A methionine on a helix of the bacterial DUF1858 domain-containing protein marks the site considered here. Both helices of a 78-residue minibinder reach its flexible, nonpolar side chain in the starting design. All structures are modeled, and every effect on binding is a prediction drawn from them rather than a measurement.

Target sequence: MGKVVDFTKTVSELVSENPEIKEVLAEAGFKEIIKPMSLAVMGKVMTIPNEAAIKNIPMDKVFETFEKHGFEVKTETS

Starting binder sequence: NNLTRRERRREIRRLRRTLKRPFRFVKKLFKKLVKEVRAELKKMKSKKKKKKKIKELKELKKEIDGMRNKVIELKRML

Folding the sequences together gives this model.
Amino acid sequence: MGKVVDFTKTVSELVSENPEIKEVLAEAGFKEIIKPMSLAVMGKVMTIPNEAAIKNIPMDKVFETFEKHGFEVKTETS
Amino acid sequence: NNLTRRERRREIRRLRRTLKRPFRFVKKLFKKLVKEVRAELKKMKSKKKKKKKIKELKELKKEIDGMRNKVIELKRML
Repeated sequence: MGKVVDFTKTVSELVSENPEIKEVLAEAGFKEIIKPMSLAVMGKVMTIPNEAAIKNIPMDKVFETFEKHGFEVKTETS
Repeated sequence: NNLTRRERRREIRRLRRTLKRPFRFVKKLFKKLVKEVRAELKKMKSKKKKKKKIKELKELKKEIDGMRNKVIELKRML
């Protein structure tokens, strides 16, 4: 079964569901949102696209990093 | 056949602008975190660990203060 990462969810929700996502985010260049206190506060408001835009992380790099780790990226509400 | 690629880019632009919760809830979450950290600090015996925890909280406060304007800019850029 493939892994799915739903970019419509908050960062906190995603990491809670799959702790591996925190490591993928770190590799993609997310440095602040993965810290415990930031995850507990900012991570309950921000999605991965929100945080990438604010931190100037290219979405192409984000997609590449998640796909390299076997994730299928979902961007639509089910 | 570029329709799927176009739709993906449009959904990402929408997700970048759409917070899952209003940013004002960050203040509520931060106040709750401060209360929890203060309680934790009362129980800590190590000055080194206390100093590290306080530094982490100060870093989050700076992140929050800097992010409000960036969220506004994000909505105007897209």

Each variant is made from, and compared with, the best design so far, called the incumbent. All mutations are in the binder.

## Variant 1: R16S

Computationally, the binder carrying R16S binds comparably to the incumbent. On helix 1, R16 lies against target P49 and A53 and makes a backbone hydrogen bond with target N50. Serine keeps no stable contact, which suggests that these interactions add little. The starting design is retained.

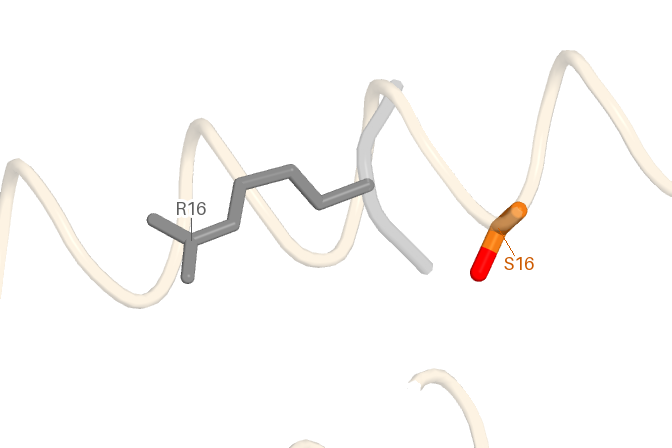
R16S, with the old side chain in gray overlaid on the new pose and the new one in orange; target residues, blue in other close-ups, are too distant to appear. Here and below, any dashes link polar atoms that lie close in one sampled model; the description keeps to bonds found in a majority of the models.

## Variant 2: R76K

Introduced into the incumbent, R76K produces no net change in predicted binding. Neither side chain engages the target consistently from this position near the end of helix 2, and the positive charge is conserved. The mutation is not kept.

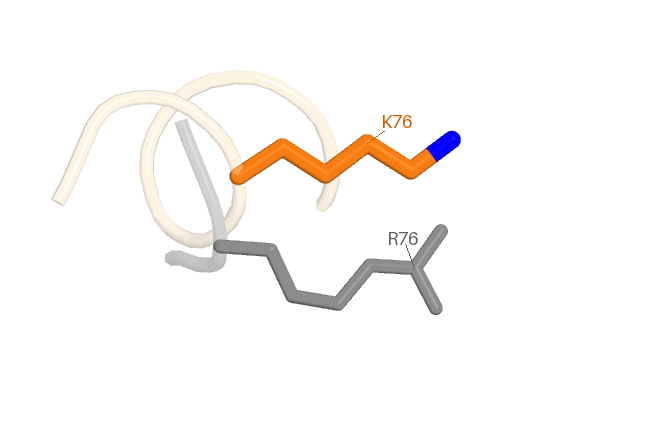
R76K, with the old binder overlaid on the new pose and no target residue near enough to draw.

## Variant 3: F30I

F30I is flagged for a large predicted loss of affinity and is discarded. On helix 1, F30 only grazes target V41, yet the isoleucine variant cannot be placed reliably on the target. So slight a contact does not explain the loss; the aromatic ring may instead support the binder's own helix packing.

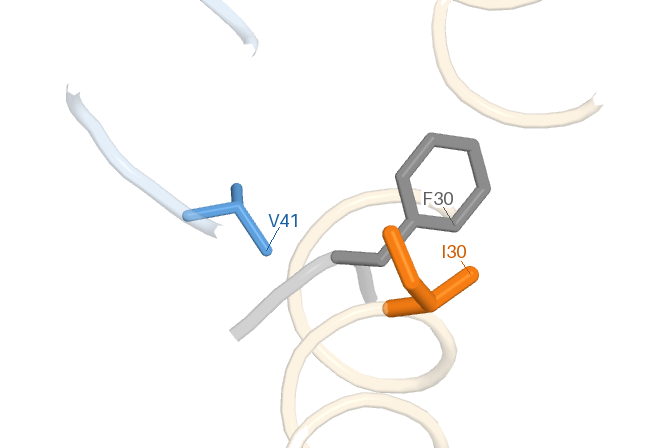
F30I beside target V41.

## Variant 4: R21V

The R21V variant's predicted affinity for the target increases. Arginine on helix 1 brushes target K44 and V45, whereas valine lightly meets target V45, M46 and I54. Elsewhere, binder P22 settles against target V45, and binder E11 approaches the like-charged target E76. Removing a positive charge near a lysine and offering a small hydrophobe to a nonpolar patch plausibly both help. This variant becomes the incumbent.

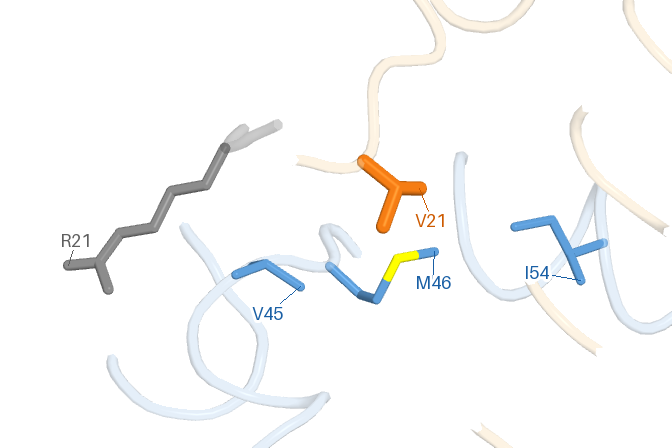
R21V with target V45, M46 and I54, the old binder overlaid on the new pose.

## Variant 5: L19R

In the model, the binder carrying L19R binds less favorably than the incumbent. L19 on helix 1 rests against target N50 and I54, while arginine only skims target T8, V45, T47 and N50. Trading nonpolar packing for a loosely placed charge probably costs more than a new contact between binder E63 and target M42 returns. Leucine stays.

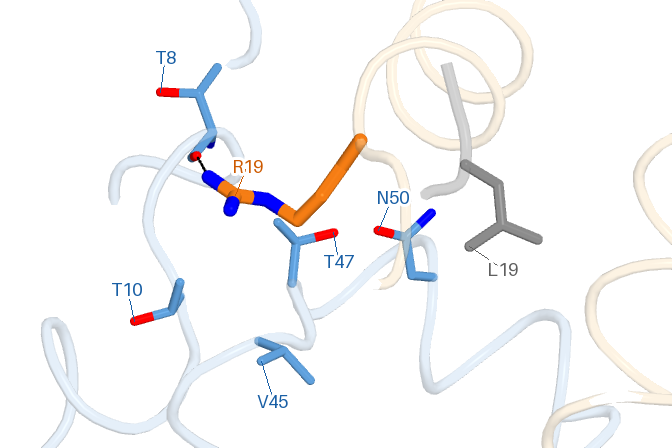
L19R with target T8, T10, V45, T47 and N50, the old binder overlaid on the new pose.

## Variant 6: M67F

Placed in the incumbent, M67F leaves computed binding about the same. M67 on helix 2 contacts target M42 and I54; phenylalanine keeps both and adds target M46. The pose also shifts, separating binder R8 from target F63 and from its salt-bridge partner, target E67. The patch appears to accept a ring without net benefit, and methionine is retained.

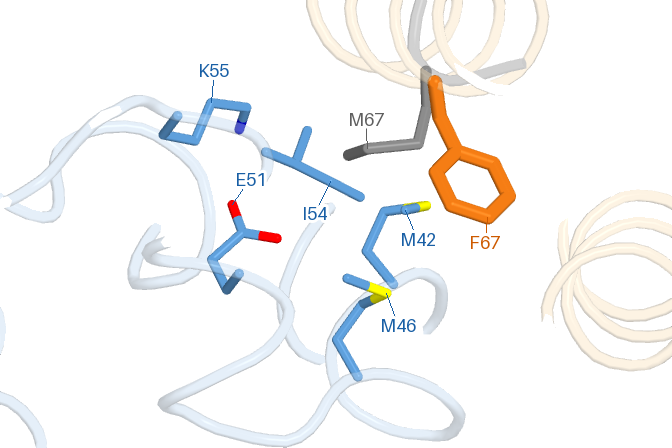
M67F among target M42, M46, E51, I54 and K55.

## Variant 7: R16L

R16L is flagged as possibly neutral for predicted affinity and is not adopted. Leucine gives up the arginine's contact with target A53. As the pose shifts, binder L19 reaches target M46 and binder R8 again loses its partners. With serine and leucine both tolerated, position 16 seems to contribute little.

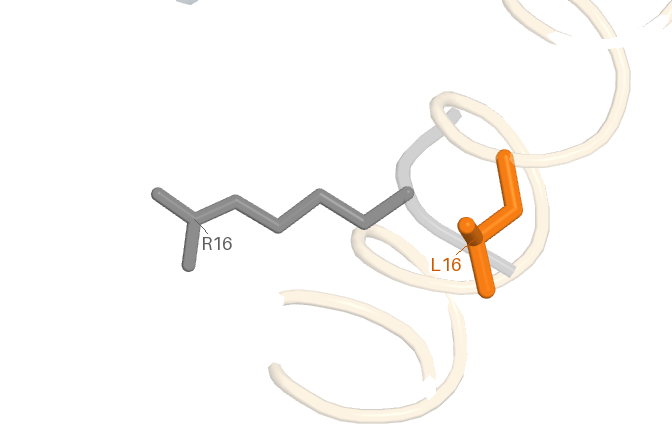
R16L, with the old binder overlaid on the new pose and no target residue within drawing range.

## Variant 8: L57A

The L57A variant's predicted affinity decreases sharply. L57 on helix 2 presses against target M37, the methionine that both binder helices reach, and with alanine no dependable binding arrangement emerges. The short side chain probably leaves a gap in the hydrophobic cluster around that methionine. The incumbent stands.

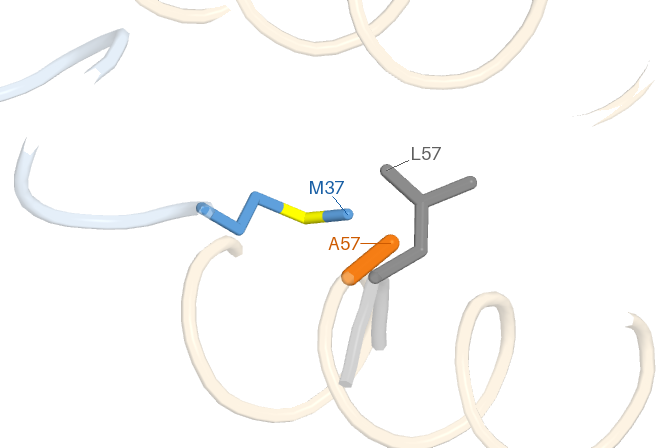
L57A beside target M37.

## Variant 9: N2H

Computationally, the binder carrying N2H binds about as well as the incumbent. The position lies in the N-terminal loop, where neither residue holds a lasting contact with the target. The mutation is set aside.

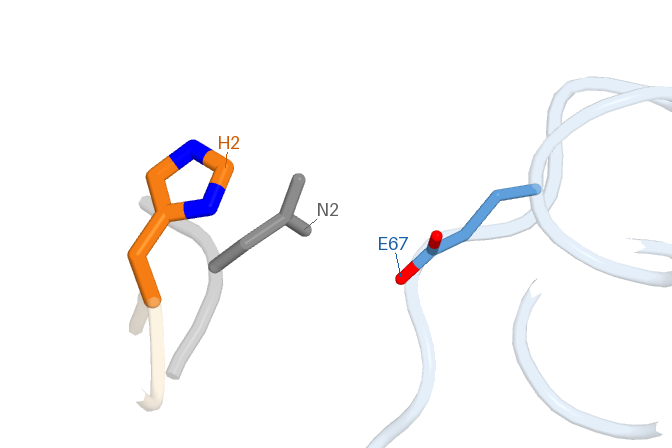
N2H with target E67.

## Variant 10: I64Y

Introduced into the incumbent, I64Y produces a large loss in predicted binding. I64 on helix 2 makes only glancing contact with target V41 and M42. Tyrosine packs against M42, and binder L60 and M67 gain contacts, although binder L74 leaves target I54. These contacts do not account for the size of the loss; the bulky, polar-tipped ring may crowd a space suited to isoleucine. I64 is retained.

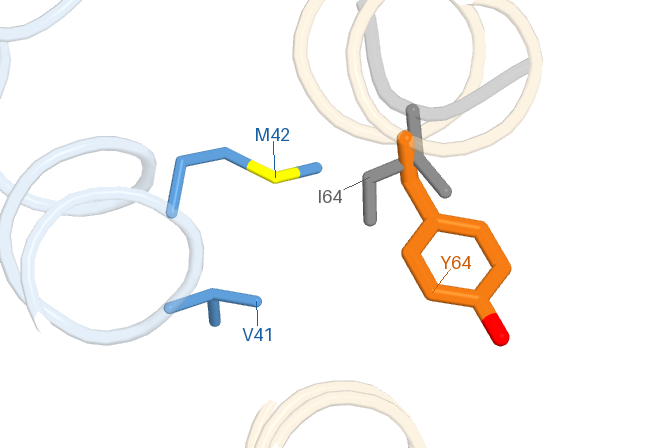
I64Y beside target V41 and M42.

## Variant 11: R17N

R17N is flagged for a possible gain in predicted affinity. Neither residue at this helix 1 position contacts the target steadily. Elsewhere, binder V21 and M67 close onto target M46, and binder I64 onto target M42. Binder R8 loses its contacts, while binder E11 moves away from the like-charged target E76. Any benefit thus seems indirect, perhaps through closer hydrophobic packing. R17N joins R21V in the incumbent.

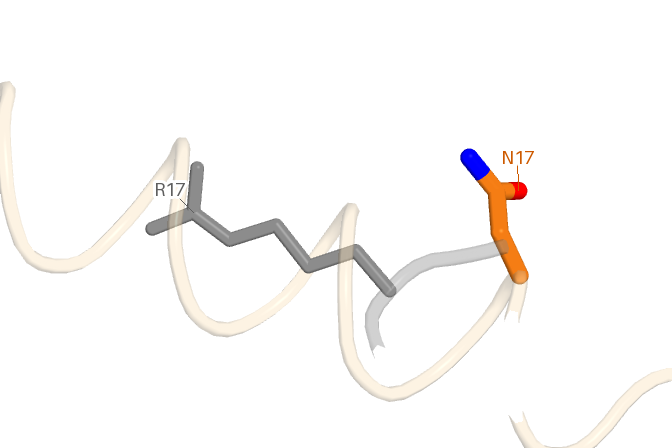
R17N, with no target residue close enough to show.

## Variant 12: L60Y

The L60Y variant's predicted affinity is maintained. Like leucine at this helix 2 position, tyrosine lies across target M37, S38 and V41, and it adds a hydrogen bond to the backbone of target M42. Among other adjustments, binder E63 loses its hydrogen bond to target S38, so gains and losses may cancel. Leucine is kept.

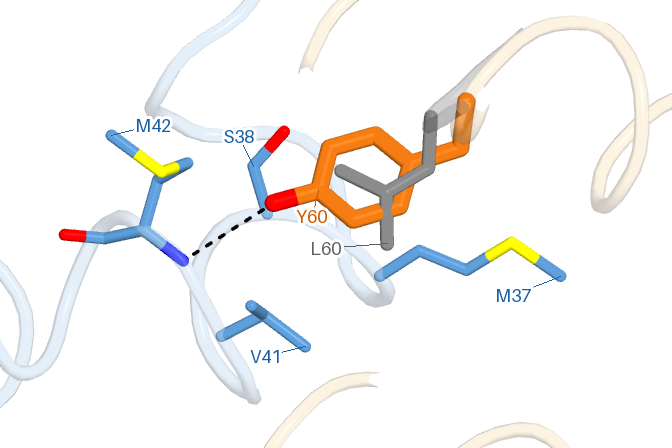
L60Y with target M37, S38, V41 and M42.

## Variant 13: L57W

In the model, the binder carrying L57W binds far less favorably than the incumbent and is discarded. Leucine's contact with target M37 gives way to a complex with no reliable pose. Since both alanine and tryptophan fare badly here, the position probably depends on a close fit in size and shape.

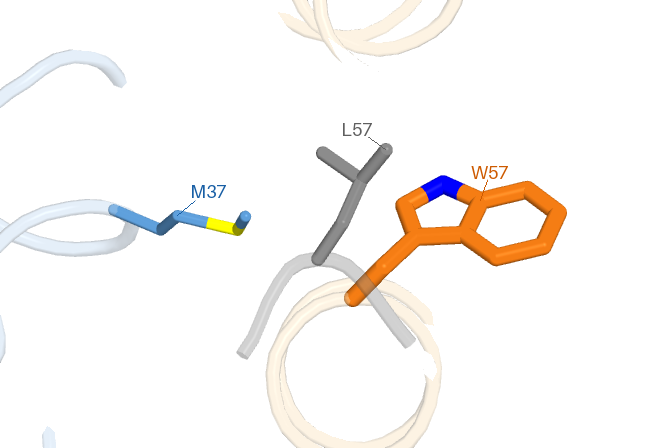
L57W beside target M37.

## Variant 14: K70I

Added to the incumbent, K70I produces a loss in predicted binding. Both side chains contact target I54 from helix 2, so the contacts offer no clear cause. Lysine may suit this edge of the patch because its long stem can pack while its charged tip stays in water. K70 remains.

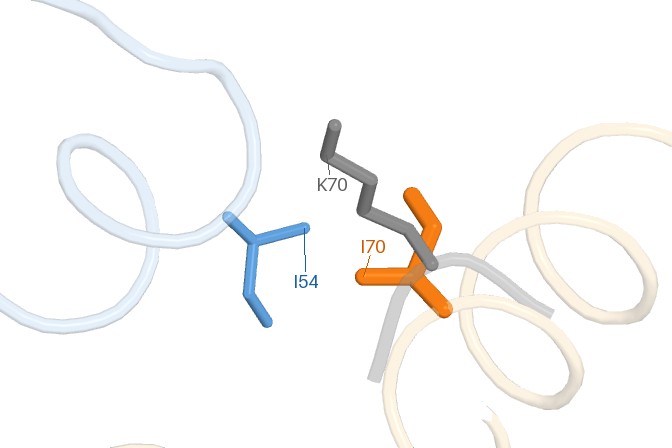
K70I beside target I54.

## Variant 15: P22N

P22N is flagged for a possible gain in computed affinity. Proline on helix 1 contacts target V45, and asparagine reaches both V45 and M46. Binder L15 gains target A53 and binder E63 gains target M42, while binder V21, I64 and V71 each give up packing. Proline lacks the backbone NH used in helical hydrogen bonding, so replacing it may also relax the helix. P22N is carried forward.

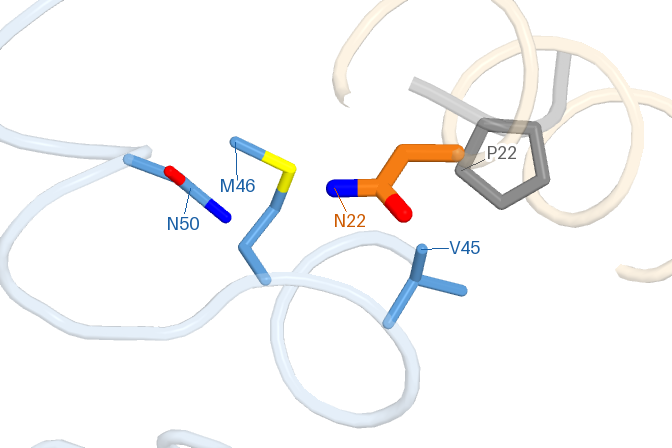
P22N with target V45, M46 and N50.

## Variant 16: N17R

The N17R variant's predicted affinity is essentially unchanged. This mutation restores the original arginine, and again neither residue has a persistent target contact. The earlier advantage of asparagine may therefore have depended on the background containing P22. The incumbent keeps N17.

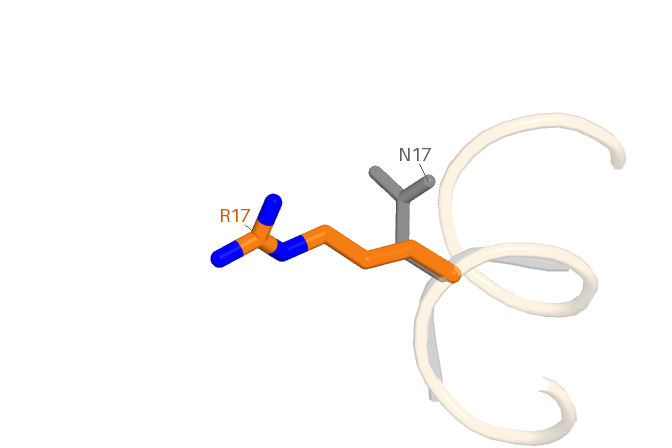
N17R, with no target residue near enough to appear.

## The resulting design

The best design overall carries R17N, R21V and P22N. It has a confidently modeled interface and is predicted to bind far better than the starting design.

Final binder sequence: NNLTRRERRREIRRLRNTLKVNFRFVKKLFKKLVKEVRAELKKMKSKKKKKKKIKELKELKKEIDGMRNKVIELKRML

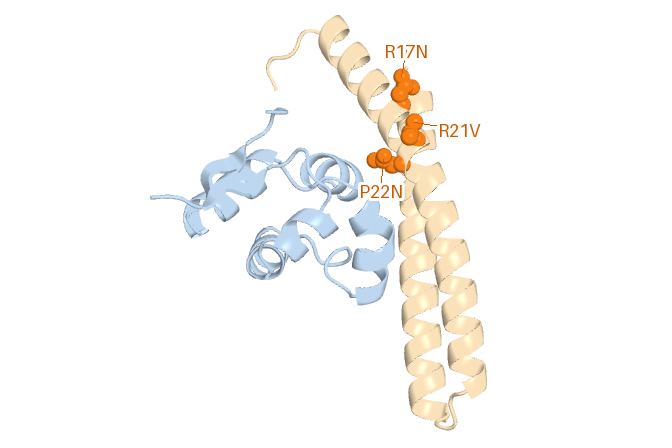
The final complex, with the target in pale blue, the binder in pale orange and the side chains changed by R17N, R21V and P22N as orange spheres.

The predictions favor a binder that covers the target's nonpolar strip of M37, V41, M42, V45, M46 and I54 with well-fitted hydrophobic side chains. Binder L33, L57 and L60 gather around target M37; binder F25, V26 and L29 cover target V41, M42 and V45; and binder L19 and M67 meet target I54. Polar contacts line the rim, with salt bridges from binder E59 and E63 to target K35 and K55, respectively, and a hydrogen bond from binder K70 to target N56.

Among the binder residues compared, the models prefer leucine at 19 and 57, phenylalanine at 30, isoleucine at 64, lysine at 70, valine at 21 and asparagine at 22. Positions 60 and 67 tolerate aromatic rings without gain, and positions 2, 16 and 76 appear permissive. The predictions argue against arginine at 19 or 21, proline at 22, isoleucine at 70 and, most strongly, resizing the side chains at 30, 57 or 64, even where direct contact with the target is slight.